Substitutions in a nanobody directed at a DUF3788 family protein

The nanobody covers a mixed surface on its target, a DUF3788 family protein from Rhodospirillales. The site takes in an alanine-rich stretch near the N-terminus, one face of a helix, tryptophan-bearing strands and the proline-rich C-terminal tail. All structures and binding outcomes described here come from computation, and none has been measured.

Target sequence: MALFSSADDKNESAAAPVDPAWVRSAKGHFNRLIYLEPDEIGLSGQGGVYVIWHKGVRPQWLYAGSTGDLGRTLVQALDNEDIYSYEPRGGLWCTWSFIRPEYRDGAVLYLRRLLKTVIPPHPGDEIDENKVQPVPVLPPG

Starting nanobody: EVQLVESGGGVVQPGGSLRLSCVASRISVSTLNIAWYRQTPGNQRDWLATIESGGYTNYADSVKGRFTVSRDNAKNTVYLQMNSLRPEDTALYYCRDLSSGYWGQGTLVTVSS

Modelled complex:
Amino acid sequence: MALFSSADDKNESAAAPVDPAWVRSAKGHFNRLIYLEPDEIGLSGQGGVYVIWHKGVRPQWLYAGSTGDLGRTLVQALDNEDIYSYEPRGGLWCTWSFIRPEYRDGAVLYLRRLLKTVIPPHPGDEIDENKVQPVPVLPPG
Amino acid sequence: EVQLVESGGGVVQPGGSLRLSCVASRISVSTLNIAWYRQTPGNQRDWLATIESGGYTNYADSVKGRFTVSRDNAKNTVYLQMNSLRPEDTALYYCRDLSSGYWGQGTLVTVSS
């Protein structure tokens, strides 16, 4: 499965989930959502798949989605009360992968099922499970 | 919520075998998606194998054919059977509940002659 390049297209015979290379900071940590500066890290106008979670005593995966503009989408997530309400519970964290558009829905579907993300899809972000095949990817971490 | 405790690590010679245990508490292991990872100093944790709540298993290419993940619901335990061990398998081994993201504390495996 060639998440990043069609020239390396491999069939699914290996059955292993693909590592989407979830982005970390230079120190190897995931990013705090509230301190994200998309222009400084080259995110504006870049599409992909993203994951938001909170830490604390009872950490939870909050949301997995795809977008044509990761920078705008992640900053706007702070304006979503369903997401922002978790910031006091241990802080909001995020990561992303520059997965190609044709694989994004499948990866998001797989992640929502595997991680049991607690916030339902936003309006317009639903995935038709009858038309979309899951794309196995490793979770963040 | 869930708590995971790894055990079974130790020192073994190349070519040997070892079985790691991941004992879950507070939640039935039959409902969990559990994965095994390993970590060497200065590196990220590498995924090795997953057993999903429905019983489906999957393996990294580096361990396929040598490692087997399994589950015993009566003991609330997931196992990693490691065969044909090599010095490069030396690492700290973790189990992880993928839905909560919770990690166990790890168990050390050393493969040396």
């Amino acid at each position: 499965m060639a998440l990043f390049s069609s020239a390396d297209d491999k069939n699914e015979s290996a059955a292993a989930p693909v590592d989407p290379a979830w982005v970390r900071s230079a120190k190897g940590h995931f990013n705090r959502l509230i301190y994200l500066e998309p222009d400084e890290i080259g995110l504006s106008g870049q599409g992909g798949v993203y994951v938001i979670w909170h830490k604390g005593v009872r950490p939870q995966w909050l949301y997995a989605g795809s977008t044509g503009d990761l920078g705008r989408t992640l900053v706007q997530a702070l304006d979503n009360e369903d997401i922002y309400s978790y910031e006091p519970r241990g802080g909001l964290w995020c990561t992303w992968s520059f997965i190609r558009p044709e694989y994004r829905d499948g990866a998001v579907l797989y992640l929502r099922r595997l991680l049991k993300t607690v916030i339902p899809p936003h309006p317009g972000d639903e995935i038709d499970e009858n038309k979309v095949q899951p794309v196995p990817v490793l979770p963040p971490g | 919520e869930v708590q995971l405790v790894e055990s079974g690590g130790g020192v073994v010679q190349p070519g040997g075998s070892l079985r790691l245990s991941c004992v879950a508490s507070r939640i039935s292991v039959s409902t969990l998606n559990i994965a095994w990872y390993r970590q060497t100093p200065g590196n990220q944790r590498d995924w090795l194998a997953t057993i999903e709540s429905g019983g489906y298993t999957n393996y990294a290419d580096s361990v396929k054919g040598r490692f087997t993940v399994s589950r015993d619901n009566a003991k609330n335990t997931v196992y990693l059977q490691m065969n044909s061990l090599r010095p490069e398998d030396t690492a700290l081994y973790y189990c992880r509940d993928l839905s909560s993201g919770y990690w166990g504390q790890g168990t050390l495996v050393t493969v040396s002659s």

Residues are numbered sequentially along each chain, not by an antibody scheme. At the start, CDR3 residues L98 and S99 hydrogen-bond through their backbones to target W61, while binder R96 bonds to the backbone of target P140. N33 in CDR1 engages target L114, and N58 in CDR2 rests against target P17. From the framework, W47 lies against target P17 and L138, Q44 bonds to target R24, and E1 forms a salt bridge with target R58. Each round modifies the best design so far, called the parent sequence, and is judged against it.

Round 1. Predicted affinity following G54S/N58H turns out higher. In CDR2, position 54 makes no stable target contact as either glycine or serine. The histidine at 58 keeps the asparagine's packing against target P17, extends it to P136 and adds a hydrogen bond to the backbone of A15. This points to N58H, although the round does not separate the substitutions. Both are carried forward.

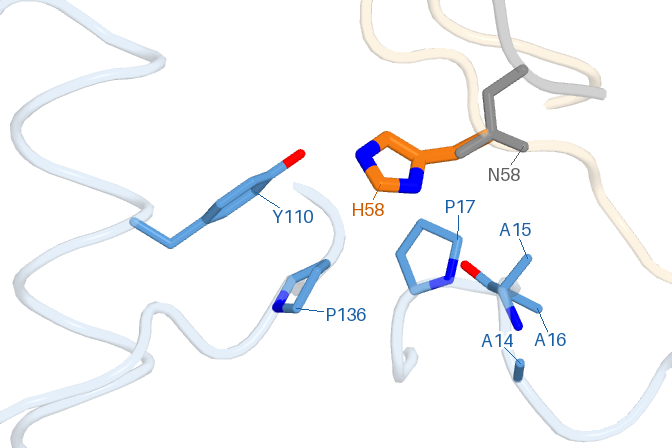
Binder N58H near target A15, P17 and P136, with the old side chain gray, the new one orange and target residues blue. Only one of the repeated predictions is pictured each time, with dashes for its possible hydrogen bonds; only those that persist from model to model count as bonds in the text.

Round 2. H58L is probably a neutral change, and the parent sequence stands. Leucine still rests on target P17 but gives up the A15 hydrogen bond and the P136 contact. Those interactions appear dispensable when a hydrophobic side chain covers the proline ring.

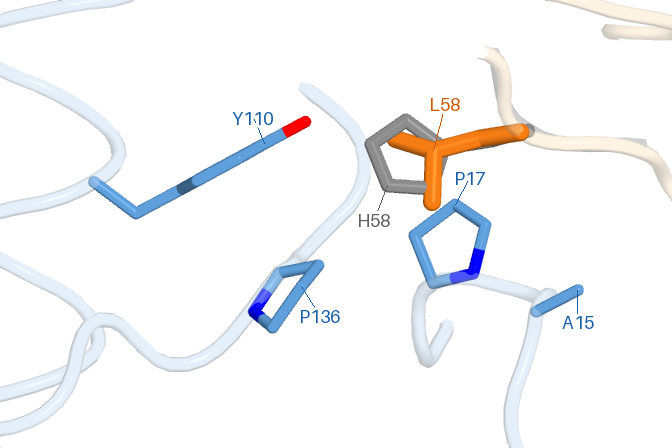
Binder H58L beside target A15, P17, Y110 and P136.

Round 3. When Y56N is introduced, the modelled complex is tighter. Neither tyrosine nor asparagine at this CDR2 position holds a lasting contact with the target, so the contacts do not explain the gain. Y56N joins the parent sequence.

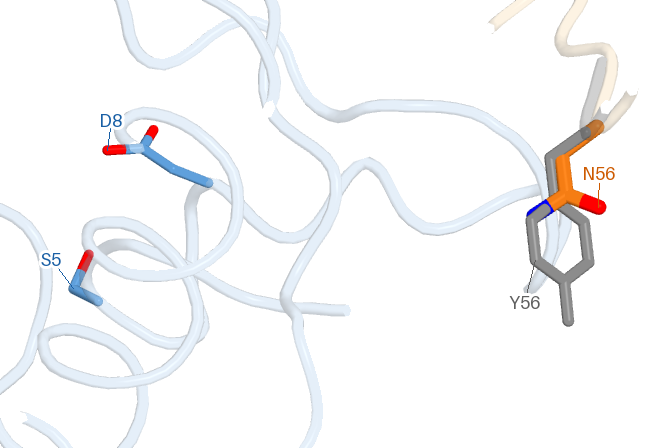
Binder Y56N with target S5 and D8.

Round 4. With E52K, the nanobody is predicted to bind far more loosely than its parent. The CDR2 glutamate lies against target Y110 and hydrogen-bonds to it, whereas the lysine variant cannot be placed reliably on the target. Exchanging a negative hydrogen-bond acceptor for a longer, positive donor may suit this site poorly. E52 stays.

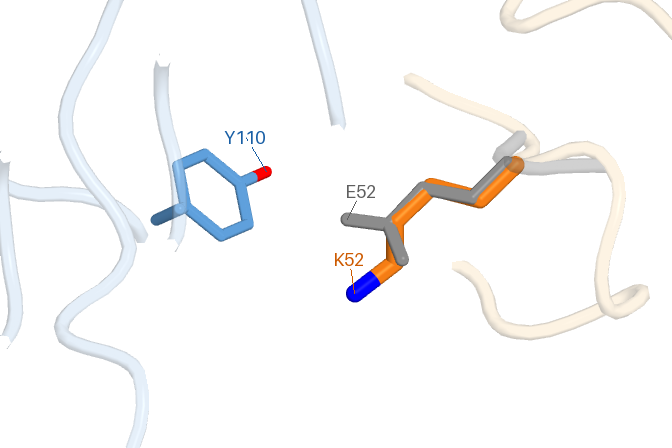
Binder E52K near target Y110, with the variant superimposed on the parent's pose.

Round 5. For N33F/Y59F, the computed binding outlook is strongly negative. In the parent, N33 of CDR1 touches target L114 and bonds to its backbone, while Y59 of CDR2 only grazes target A16. The variant has no well-defined binding mode and is dropped. Phenylalanine at 33 could crowd the target helix, but neither substitution is tested alone.

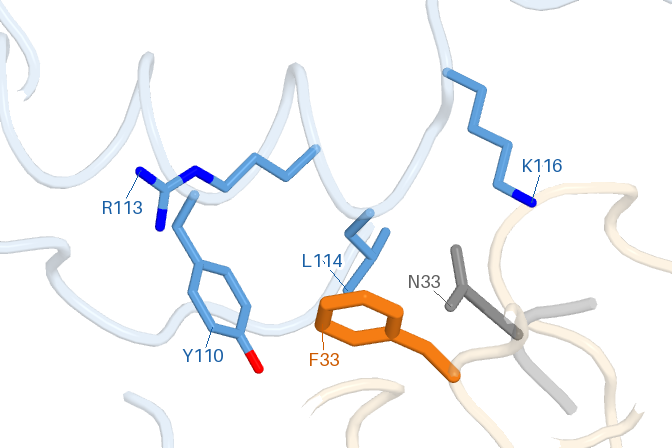
Binder N33F among target Y110, R113, L114 and K116.

Round 6. Modelled affinity following the reversion H58N turns out much lower, so histidine is retained. Asparagine keeps target P17 but loses A15 and P136. Leucine loses the same contacts without penalty in round 2, so the missing hydrogen bond cannot be the whole cause. More plausibly, the small, polar amide covers this alanine- and proline-rich patch less well than either alternative.

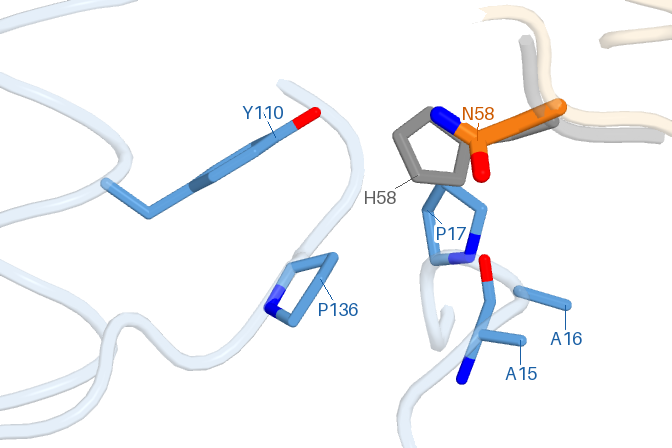
Binder H58N beside target A15, A16, P17 and P136.

Round 7. H58N/S100T is predicted to give a worse binder and is not kept. Position 58 is again reduced to its contact with target P17, and threonine at CDR3 position 100 brushes target W61 as well as P59. Nearby, binder L98 leaves target P139, and binder S99 loses its hydrogen bonds to target W61 and L114. The decline is smaller than with H58N alone, for reasons the contacts do not reveal.

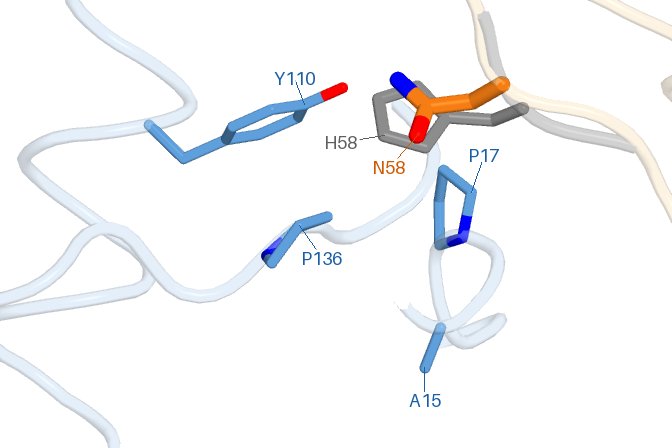
The binder's H58N substitution with target A15, P17, Y110 and P136.

Round 8. When E52H is introduced, the complex is expected to be far weaker. As with lysine, no dependable pose emerges once the glutamate facing target Y110 is replaced. Histidine can form hydrogen bonds, so the two results together suggest a preference for the charge or shape of glutamate. The parent sequence is unchanged.

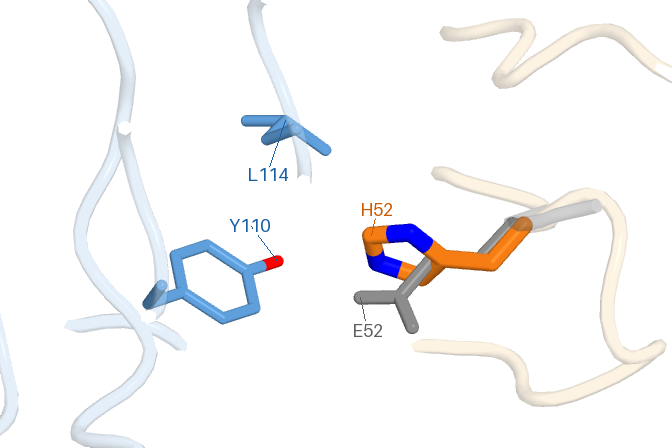
Binder E52H near target Y110 and L114, with the variant overlaid on the parent's pose.

Round 9. With S99T in CDR3, the nanobody is computed to bind much more loosely. Threonine preserves the hydrogen bonds to target W61 and L114 and the packing against K116, and even adds contact with L115. Nothing in these contacts accounts for the loss, though a branched side chain may strain a closely fitted loop. Serine stays.

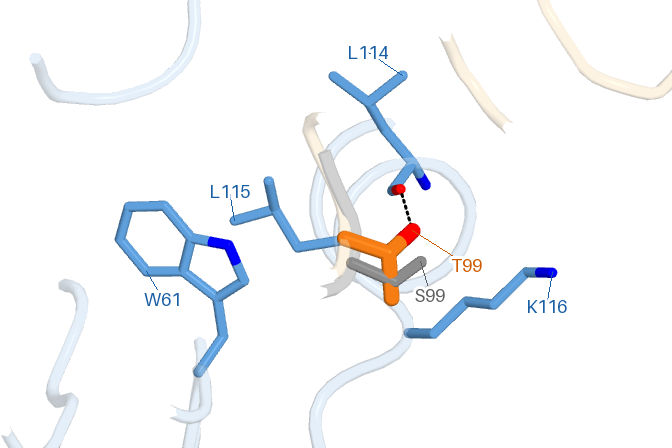
Binder S99T with target W61, L114, L115 and K116.

Round 10. For H58L, now on a parent carrying N56, the predicted outlook is neutral. Leucine once more keeps target P17 while releasing A15 and P136, which supports the inference that nonpolar packing can stand in for the histidine's interactions. The parent retains H58.

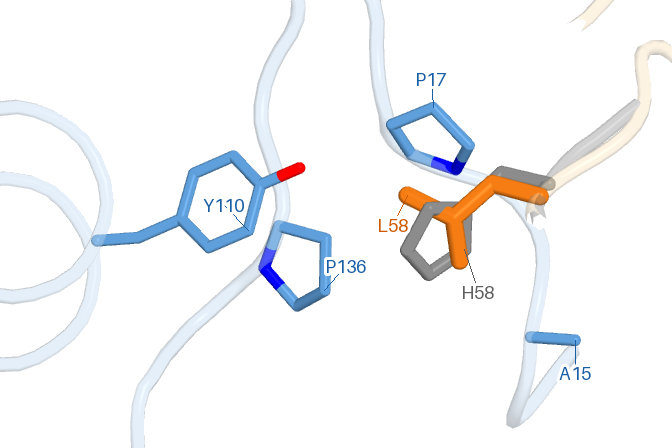
Binder H58L near target A15, P17 and P136.

Round 11. Computed affinity following L98F/G101W turns out lower, and neither CDR3 substitution is kept. Phenylalanine reproduces the leucine's contacts with target W61, L114 and P139. Where glycine only skims target W61, tryptophan spreads across W53, P59, W61, P140 and G141. However, binder S99 loses its hydrogen bonds to target W61 and L114, so the added bulk at either position may displace the loop.

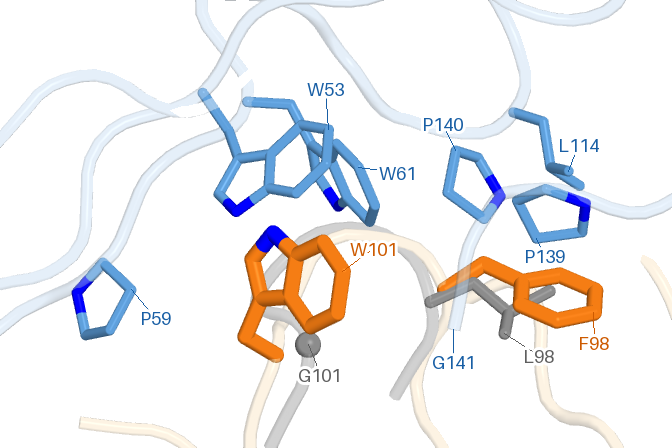
Binder L98F/G101W among target W53, P59, W61, L114, P139, P140 and G141.

Round 12. G101P is predicted to make a far better binder and enters the parent sequence. In place of the glycine's glancing contact, proline settles against target W53, P59, Q60 and W61. Its compact ring plausibly suits the aromatic surfaces while stiffening CDR3. The wider interface also shifts: binder Q44 gains packing against target R24, and binder H58 now touches target A14 and bonds to its backbone. Hydrogen bonds from binder T31, N33 and E52 to target K116, L114 and Y110, respectively, disappear, so none seems essential in this arrangement.

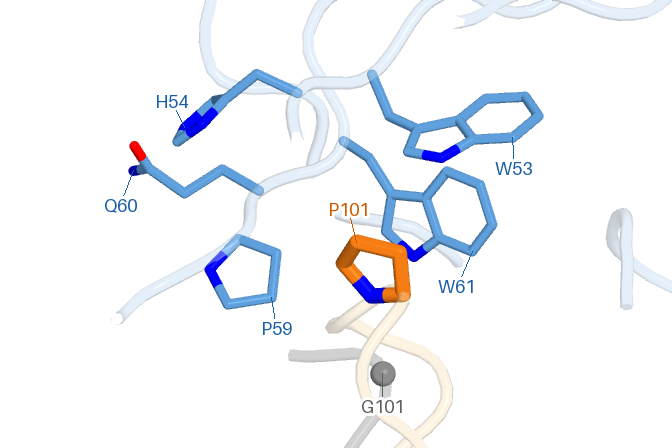
Binder G101P beside target W53, H54, P59, Q60 and W61.

Round 13. When R96S is introduced, the predicted complex is much weaker. The CDR3 arginine bonds to the backbone of target P140, and without it the nanobody finds no convincing placement. Serine is probably too short to reach the tail, and it also removes a positive charge near the target's C-terminus. R96 is retained.

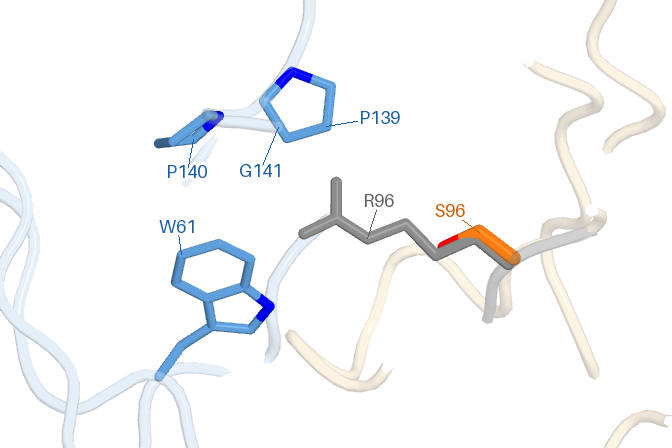
Binder R96S with target W61, P139, P140 and G141.

Round 14. With P101Y, the nanobody is expected to bind far more loosely. Tyrosine keeps target W53 and W61 and reaches K55, but abandons P59 and Q60. The backbone hydrogen bond to target W61 passes from binder L98 to S99, L98 gains target P139, and binder H58 loses target A14. A large aromatic side chain apparently cannot reproduce the fit of proline, which stays.

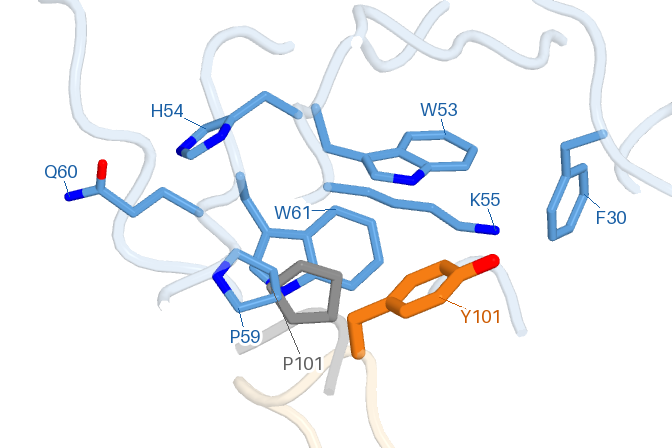
Binder P101Y among target W53, K55, P59, Q60 and W61.

Round 15. For H58Y/S99W, the modelled outlook is strongly negative. In the parent, H58 lies along target A14, A16 and P17, and S99 sits against target K116. The variant has no trustworthy pose and is discarded. The earlier sensitivity to threonine casts suspicion on tryptophan at 99, but either enlargement could be responsible.

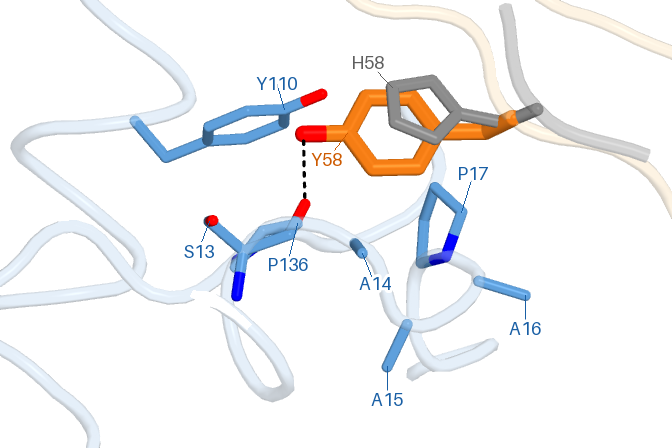
Binder H58Y near target A14, A15, A16, P17 and P136.

Round 16. T31D is probably neutral for predicted binding. Threonine and aspartate at this CDR1 position both make only marginal contact with target K116, and the new negative charge forms no salt bridge with it. The parent keeps T31.

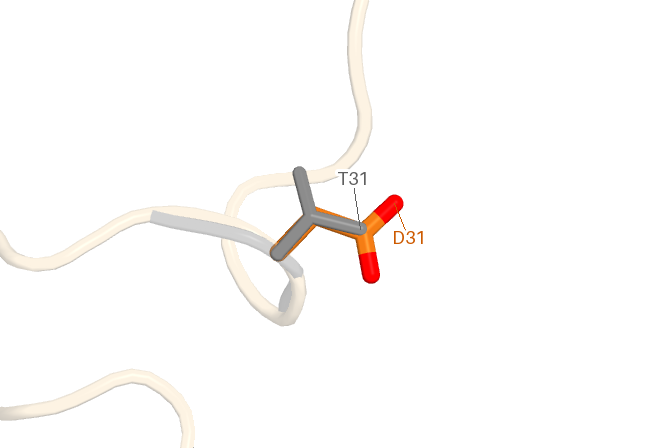
Binder T31D, with no target residue near enough to be drawn.

Round 17. N33D/P101L is computed to give a far worse binder and is not adopted. Aspartate at 33 nearly loses the asparagine's contact with target L114, while leucine at 101 meets the same target residues as proline. CDR3 nonetheless rearranges: S99 takes over the bond to target W61 from L98 and leaves target K116, L98 gains target P139, and Y102 bonds to the backbone of target V57. The cost may lie in lost loop rigidity, a charge beside the target's leucine, or both.

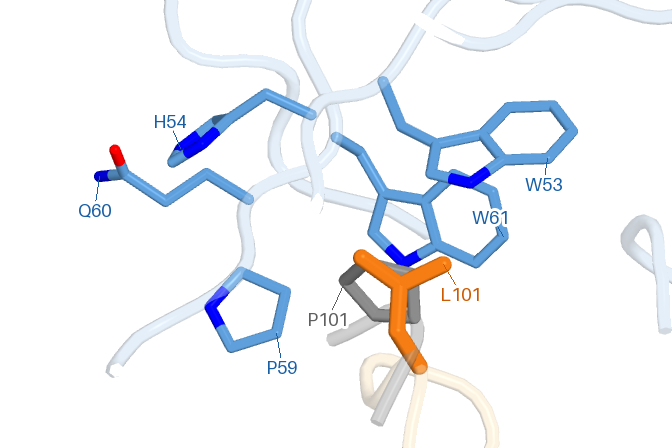
Binder P101L beside target W53, P59, Q60 and W61.

The best design overall is that of round 12. It carries G54S/Y56N/N58H/G101P and is predicted to bind far better than the starting nanobody, with a confidently modelled interface.

Final nanobody: EVQLVESGGGVVQPGGSLRLSCVASRISVSTLNIAWYRQTPGNQRDWLATIESSGNTHYADSVKGRFTVSRDNAKNTVYLQMNSLRPEDTALYYCRDLSSPYWGQGTLVTVSS

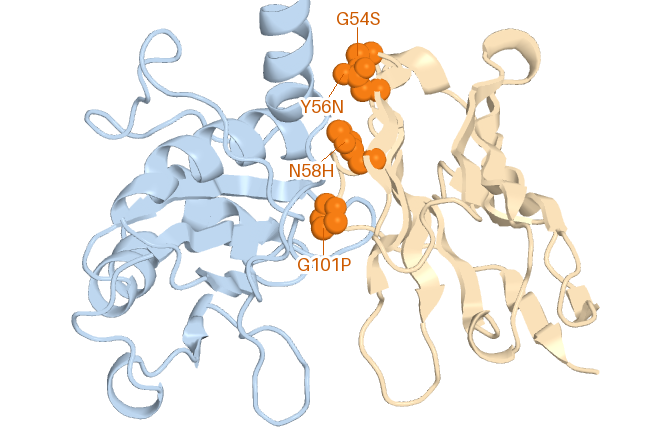
The final complex, with the target pale blue, the binder pale orange and the side chains that differ from the start shown as orange spheres.

The predictions favor a binder whose CDR3 fits closely among the target's strands, helix and tail. Proline suits position 101, against target W53, P59, Q60 and W61. Arginine at 96 reaches the backbone of target P140, leucine at 98 links target W61 and L114, and a small, unbranched serine is preferred at 99, beside target K116. In CDR2, position 58 is best served by histidine or leucine over target P17, and position 52 by glutamate. Asparagine is favored over tyrosine at 56 despite making no lasting contact. Binder N33, Q44, W47, Y102 and W103 complete the interface, although none is varied alone.

The predictions disfavor lysine or histidine at 52, asparagine at 58, serine at 96, threonine at 99 and tyrosine in place of proline at 101. Paired substitutions that alter N33 or add bulk to CDR3 also fare poorly. On this surface, a compact fit appears to matter more than additional contacts.